# Redesigning a minibinder for a DUF4348 protein

The target is a DUF4348 domain-containing protein from Bacteroidota, and the sequence used here may cover just one domain. Its binding site combines hydrophobic and charged strand residues with neighbouring loops and helices.

Target sequence: MKFLLIAMTFLLFGCVQKTSVQNNDEFRQEEFNDFFSKFTSDSLFQLERTKFPFVIKIWVVDDEMRMKKIAKDDWKFLSFDYKEEYGTRKLDAYTQRTKIFPDSAKIELRGVDCGIYVDFLFFNEAGRWFMTSESDYSN

Starting minibinder, 90 residues: DDLDDFDDEEGKKALKLAKKKLKEFKKEYPDYDVDLKPLAASRLKDDDGNPYLRFIFEITDKDGGRPQFIRAHQDKNGIKLWLYLLPHPR

The predicted pose of the binder on its target:
Amino acid sequence: MKFLLIAMTFLLFGCVQKTSVQNNDEFRQEEFNDFFSKFTSDSLFQLERTKFPFVIKIWVVDDEMRMKKIAKDDWKFLSFDYKEEYGTRKLDAYTQRTKIFPDSAKIELRGVDCGIYVDFLFFNEAGRWFMTSESDYSN
Amino acid sequence: DDLDDFDDEEGKKALKLAKKKLKEFKKEYPDYDVDLKPLAASRLKDDDGNPYLRFIFEITDKDGGRPQFIRAHQDKNGIKLWLYLLPHPR
Repeated sequence: MKFLLIAMTFLLFGCVQKTSVQNNDEFRQEEFNDFFSKFTSDSLFQLERTKFPFVIKIWVVDDEMRMKKIAKDDWKFLSFDYKEEYGTRKLDAYTQRTKIFPDSAKIELRGVDCGIYVDFLFFNEAGRWFMTSESDYSN
Repeated sequence: DDLDDFDDEEGKKALKLAKKKLKEFKKEYPDYDVDLKPLAASRLKDDDGNPYLRFIFEITDKDGGRPQFIRAHQDKNGIKLWLYLLPHPR
């Protein structure tokens, strides 16, 4: 009886310690824009937060998709370095927009007067964001 | 590969124009060392029902990374190329 009471008190005290300690930061939902800022500026972090093999889907006609897979060892840093003035450049112009949902997000590339239509897909897993795939629906 | 399906005159013209466009691109972005690879060809109709050909070419960076894609559309008025280097080069 005395030993069991001490064990229960220790467990309750241990639970309080766990709920009040730095574990709050480990269970906290990452805000996507904060994640993305680091993701686009830190190559080691980008490797950690990209799912491999990275999947590229390209739609060659309405119902025909081709798939490419990129291994971690073949990954090159992807900066998403976009400026609004690029939307009027000599190359095919596009806009870059972020769409955020509760457990997913995407970076949308959309053509200005051209057929560019590309999505980079992100998913949240246990409070952390990961990039998983690219889907190219361009005309 | 899909170039074997491009053995008609329109396919050969589209490939030649894609190669020319890639050379012009490389002059503006000399740090890009890319190879052109055919991916697909399709006979399509636009929203008005007018026929056109679409050619898709894969651009592969020699240093690895994700492939990128060029689309060439050919109709009665000629060939228009859309170069999709996304995201833009560093």

At the start, the binder's strands lie against target I58 and V60, while binder E58, R66 and R71 form salt bridges with target K68, E134 and D136, respectively. Each candidate makes one or more substitutions in the current lead, the best binder design so far. All structures, and all verdicts on whether binding improves, declines or holds, are computed rather than measured.

## R71L/L86N

What does R71L/L86N, in strand 3 and a loop, do to the starting design?

The candidate is expected to bind about equally well, so the start remains the current lead. L71 still rests against target S138 and N139, but loses arginine's salt bridge to D136 and hydrogen bond to the S138 backbone. Binder L86 only grazes the target, whereas N86 meets target L78. The salt bridge seems dispensable here, though new contacts may compensate.

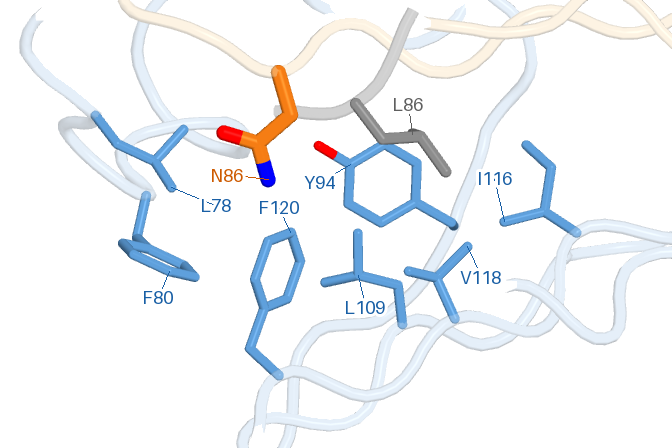
L86N, with the old side chain gray, the new one orange, and target residues including L78, Y94 and L109 blue. The close-ups each come from a single predicted structure, whose polar contacts are dashed; the text follows the consensus of the predictions, so the two can differ.

## P67W/R71N

How does the loop substitution P67W fare alongside R71N?

A much weaker binder is expected. Binder P67 normally fits against target I56 and K68, where tryptophan may be too bulky, and asparagine lacks the reach of R71. The candidate cannot be placed reliably on the target, so both explanations are tentative.

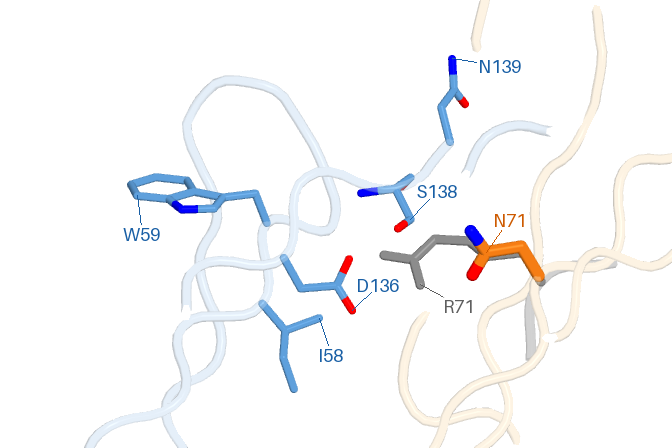
R71N beside target D136, S138 and N139.

## E58K/R66E

What follows from reversing charges in strand 2 and a loop with E58K/R66E?

This is expected to be a much weaker binder, and no dependable bound arrangement emerges. Binder E58 pairs with target K68, and binder R66 with target E134, so each reversal could turn attraction into repulsion.

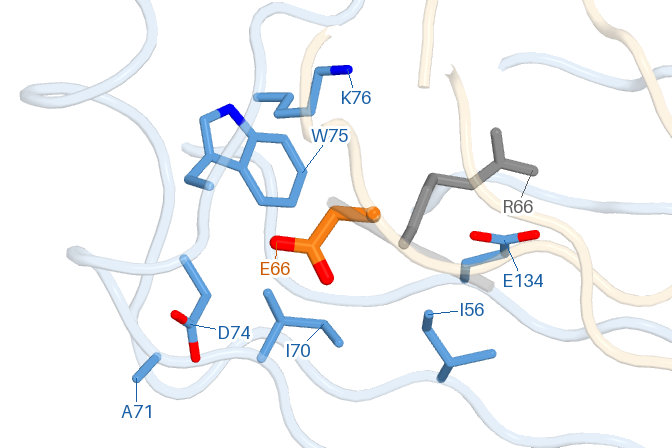
R66E laid onto the earlier design's pose, near target I70, K76 and E134.

## E28R/R54V

What is the effect of E28R/R54V, in helix 2 and strand 2?

The pair is expected to make a much weaker binder. Position 28 only skims target K90 before and after, but V54 loses arginine's hydrogen bond to the target V60 backbone and finds no lasting partner. That loss is the likelier cause, since a valine side chain cannot donate a hydrogen bond.

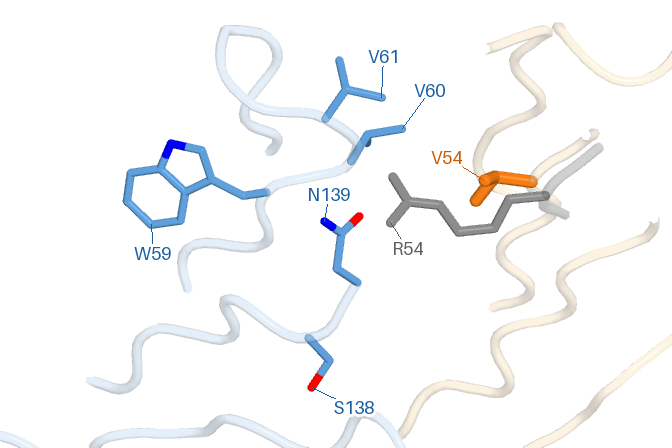
R54V beside target W59, V60 and S138.

## E28K/D61S

Does replacing acids in helix 2 and a loop, with E28K/D61S, make a difference?

Expected binding is about the same, and the current lead stays. K28 loses a faint contact with target K90, and S61 gives up the salt bridge to target K76. Neither interaction appears essential.

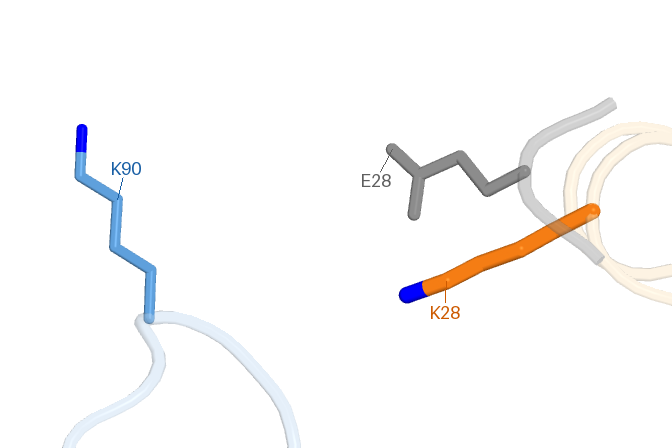
E28K beside target K90.

## I56L/R71A

How does the binder respond to I56L/R71A, in strands 2 and 3?

It is expected to become a much weaker binder. I56 sits against target V60, which L56 only brushes. A71 loses arginine's bonds to target D136 and S138 and, unlike the earlier leucine, scarcely reaches N139. Poorer packing at either position could be responsible.

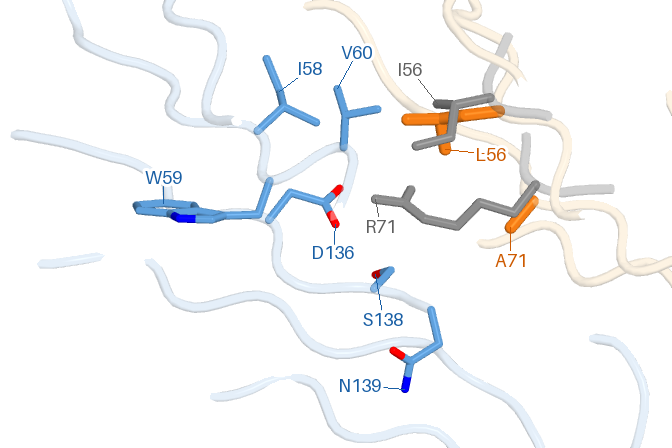
I56L/R71A among target I58, V60, D136 and N139.

## Y32W/S42A

What comes of Y32W/S42A, in a loop and strand 1?

This candidate is expected to be a stronger binder and becomes the current lead. Neither aromatic residue at position 32 holds a target contact, and A42, like serine, only grazes target V60 and V61. Elsewhere, binder L39 and A40 settle against target R66, while binder H73 and W82 lose some packing. Alanine may suit the nonpolar valines better, but the contacts do not clearly explain the gain or show which substitution supplies it.

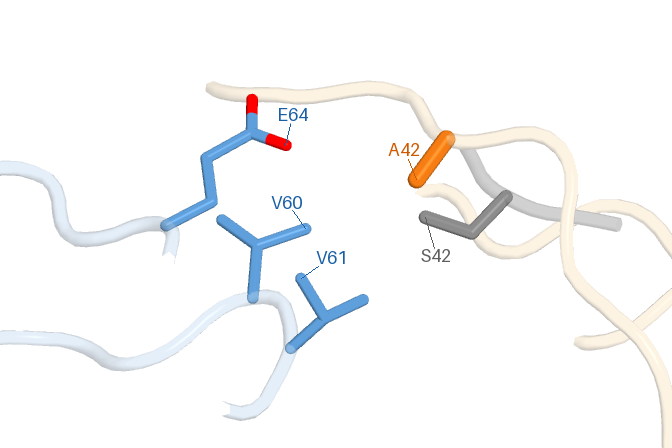
S42A beside target V60, V61 and E64.

## W82P

What happens when W82P enters strand 3 of this new lead?

The result is expected to be a weaker binder. W82 lies against target N139 and hydrogen-bonds to its backbone, whereas P82 makes only glancing contact with target D92. Proline also lacks a backbone NH and may disturb the strand.

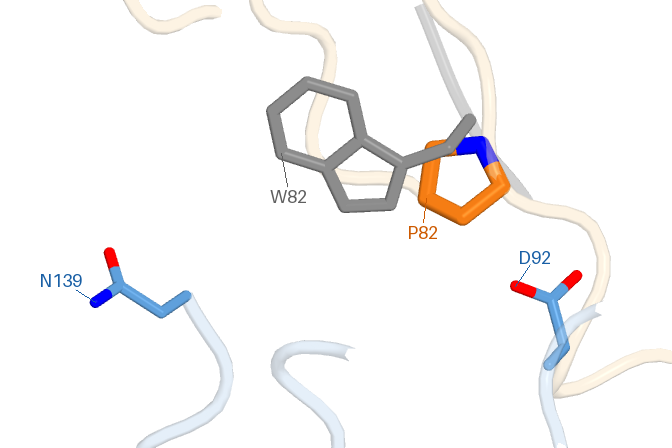
W82P beside target D92 and N139.

## R54E

How does the charge reversal R54E play out in strand 2?

It is expected to give a much weaker binder, with no reliable placement on the target. In the current lead, R54 hydrogen-bonds to the backbones of target V60 and S138 and leans on N139. Glutamate cannot donate to backbone carbonyls, which plausibly explains the loss.

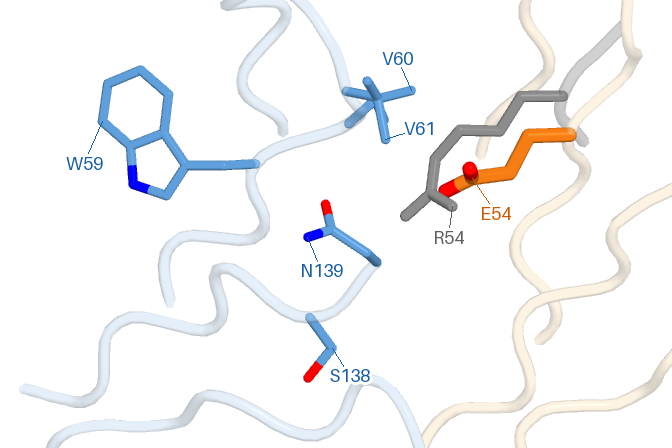
R54E beside target V60, S138 and N139.

## A42L

What does a larger side chain in strand 1, A42L, bring?

An equally strong binder, roughly, is expected, so alanine stays. Leucine makes fuller contact with target V60 and V61, but binder A40 loses target R66, and binder R71 its hydrogen bond to target S138. The gains and losses may cancel.

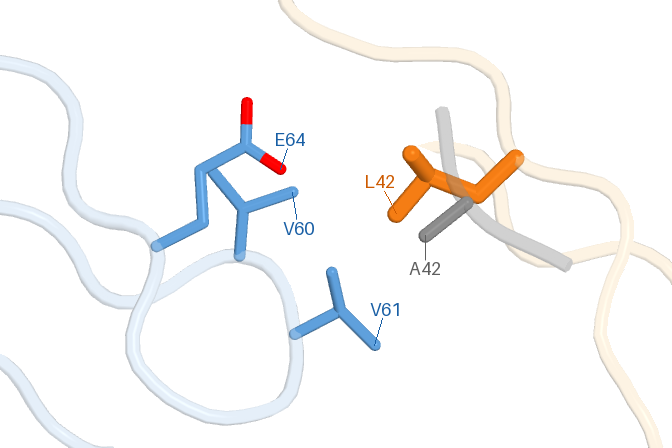
A42L beside target V60, V61 and E64.

## R54Q/L85N

How do amide side chains fare in strand 2 and a loop, with R54Q/L85N?

The candidate is expected to be a much weaker binder. Q54 loses the hydrogen bonds to the target V60 and S138 backbones, N85 loses leucine's backbone hydrogen bond with target D92, and the binder shifts. Glutamine can donate hydrogen bonds but may be too short here, although either substitution could contribute.

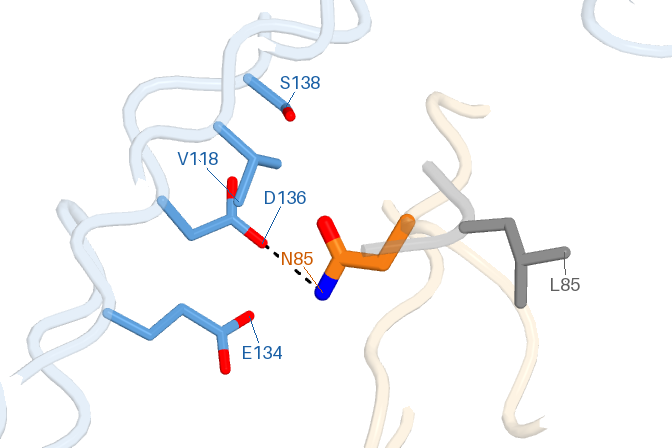
L85N, with the old binder laid onto the new pose, near target V118, E134, D136 and S138.

## E58K

What does E58K do on its own?

It is expected to yield a weaker binder. E58 on strand 2 lies against target K68 and forms a salt bridge with it. K58 has no stable partner and the binder moves, consistent with repulsion between the lysines.

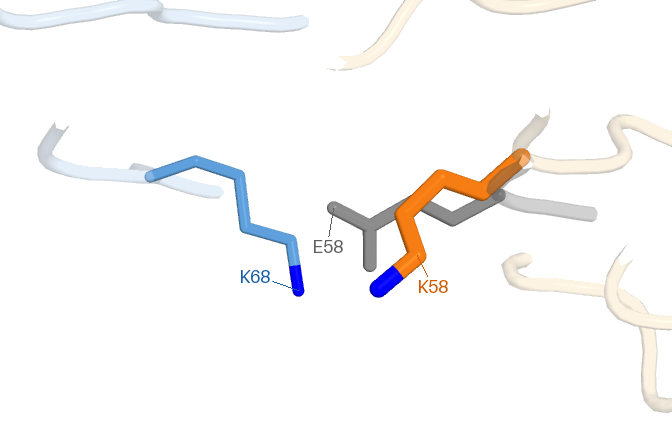
E58K beside target K68.

## L39V/R66I

Where does L39V/R66I, in strand 1 and a loop, leave the design?

A much weaker binder is expected. V39 loses leucine's packing and backbone hydrogen bond with target R66. Binder I66 nestles against target I56, W75 and L78, but forfeits salt bridges to target E134 and D136. The new hydrophobic contacts apparently cannot offset the combined losses.

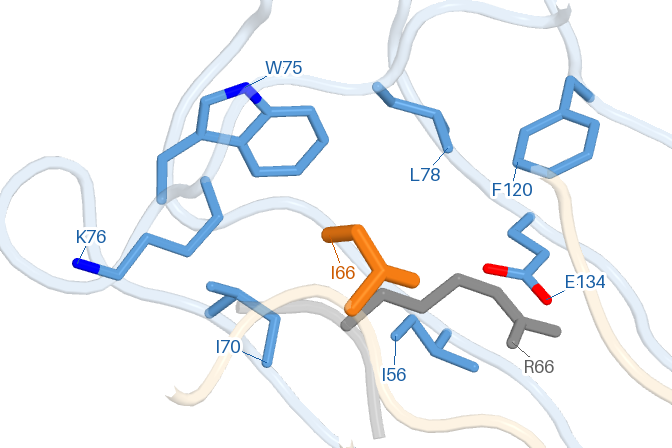
R66I among target I56, W75, L78 and E134.

## G64D

What if G64D gives a loop glycine a side chain?

The design is expected to be a weaker binder. G64 hardly meets target D74 and K76. D64 does press against K76, but the binder shifts and its A40, L44 and E58 lose packing. Glycine's flexibility may be worth more than the added contact.

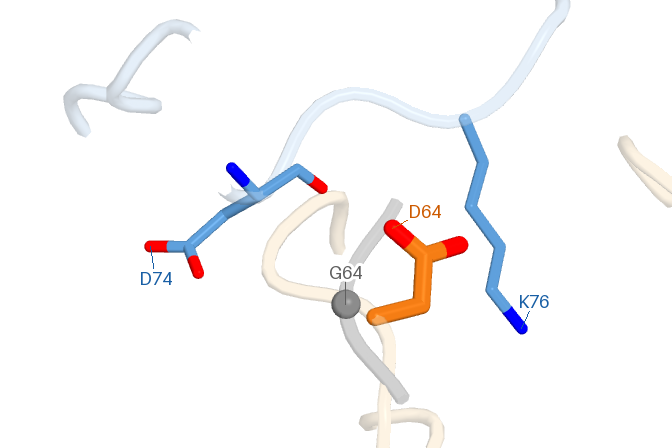
G64D beside target D74 and K76.

## I56V

Does shortening a strand 2 side chain with I56V matter?

The candidate is expected to be a comparable binder and is not carried forward. Valine preserves isoleucine's packing against target V60. Both branch at the beta carbon, a shape that may suit this spot.

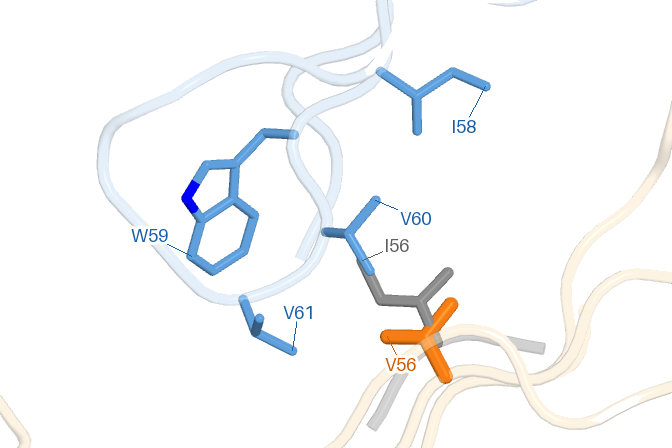
I56V beside target I58, W59, V60 and V61.

## A40Q/R71V

What results from A40Q/R71V, in strands 1 and 3?

Together they are expected to produce a much weaker binder. Q40 contacts target V61 in place of V60 and R66. V71 loses the bonds to target D136 and S138 and only brushes N139, and the binder shifts. Crowding at position 40 and insufficient reach at 71 are both plausible causes.

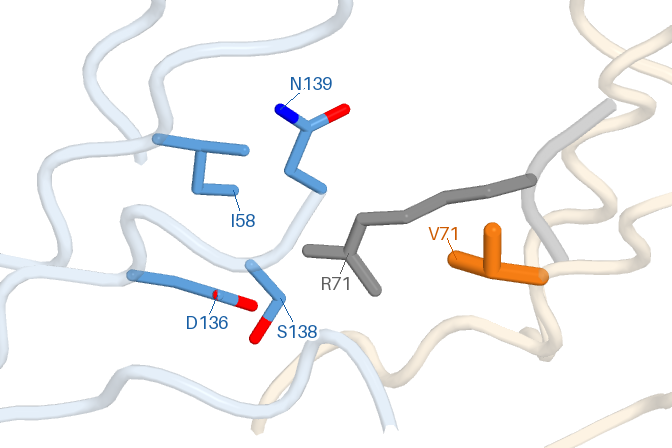
R71V beside target I58, D136, S138 and N139.

## P87V

How does P87V, in the C-terminal loop, affect the design?

Expected binding is essentially unchanged, and proline stays. P87 rests on target F80, L109 and F120, while V87 merely skims target F77 and L78. The binder repositions, and new contacts, such as its F25 against target L91, may compensate.

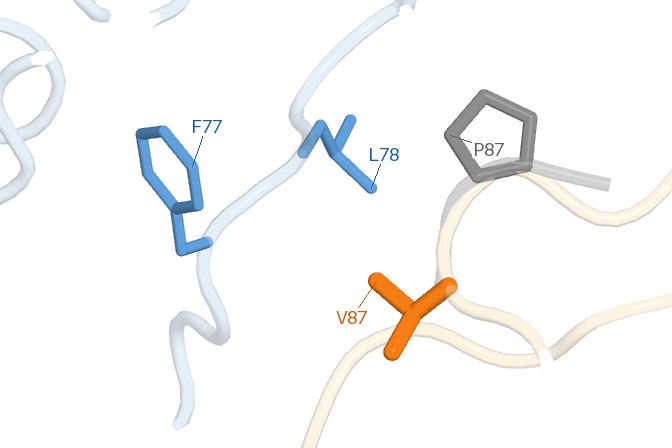
P87V, with the old binder laid onto the new pose, near target F77 and L78.

## P89N

What about P89N, further along that loop?

A binder of similar strength is expected, so the current lead stands. Proline lightly touches target K76 and F77, and asparagine just F77, suggesting that this position contributes little.

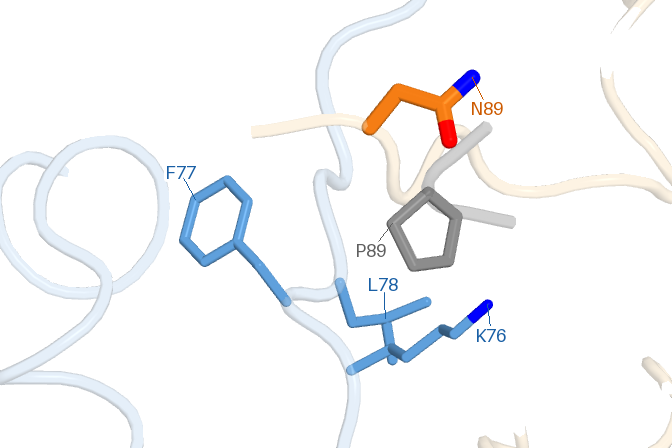
P89N beside target K76, F77 and L78.

## L85F

What does an aromatic ring do in the same loop, with L85F?

The candidate is expected to be a stronger binder and becomes the current lead. F85 keeps the backbone hydrogen bond with target D92 and adds packing against target T88, probably because the ring covers more surface. Further away, binder A42 gains contact with target V61, and binder L44 and R54 with target W59, which may also help.

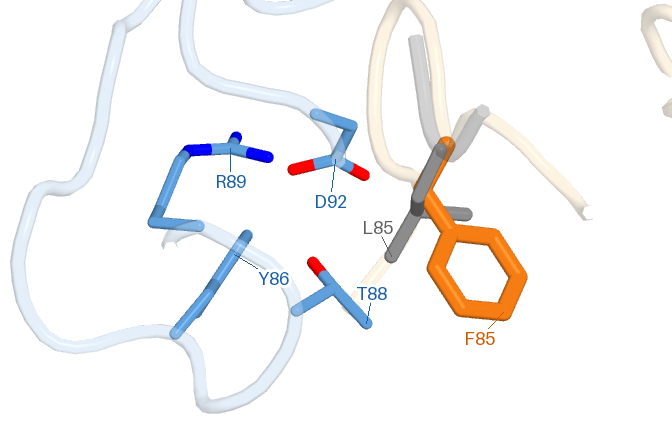
L85F beside target Y86, T88, R89 and D92.

## Y32W/S42A/L85F

The best design overall carries Y32W/S42A/L85F. It is expected to be a much stronger binder than the start, and its interface is predicted with confidence.

Final sequence: DDLDDFDDEEGKKALKLAKKKLKEFKKEYPDWDVDLKPLAAARLKDDDGNPYLRFIFEITDKDGGRPQFIRAHQDKNGIKLWLYFLPHPR

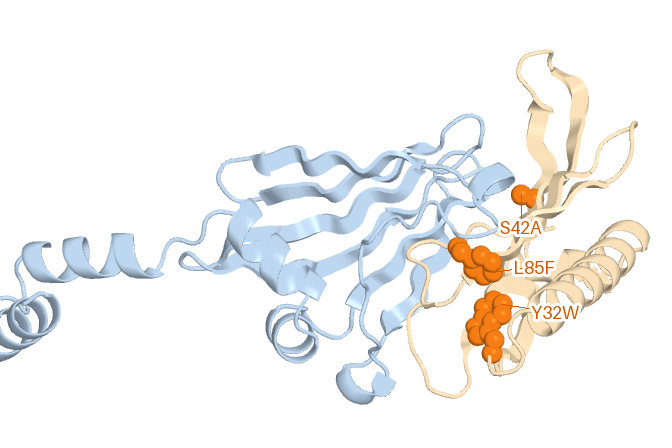
The whole final complex, with the target pale blue, the binder pale orange, and the Y32W/S42A/L85F side chains as orange spheres.

## What this target wants from a binder

The predictions favor a nonpolar face over target I56 and I58 through V61, supplied by binder L39, A40, A42, L44, I56, P67 and F69. There is some latitude: binder position 42 accepts alanine or leucine, and 56 isoleucine or valine.

Around that face, they favor well-matched polar groups. Binder R54 provides a long hydrogen-bond donor for the target backbone, and E58 an acid for target K68, each supported by a lone substitution. The evidence for binder R66 opposite target E134 and D136 comes only from paired substitutions. The same holds for position 71, where arginine or leucine reaches target S138.

Toward the binder's C terminus, they favor aromatic residues: W82 against target N139 and F85 against target T88. Binder Y84, though never varied, covers the target loop from C114 to I116.

The predictions disfavor charge reversal at binder position 54 or 58, proline at 82, and aspartate in place of G64. Less certainly, they also argue against short side chains at 71 and against removing the positive charge at 66. An added local contact is no assurance of better predicted binding when packing is lost elsewhere.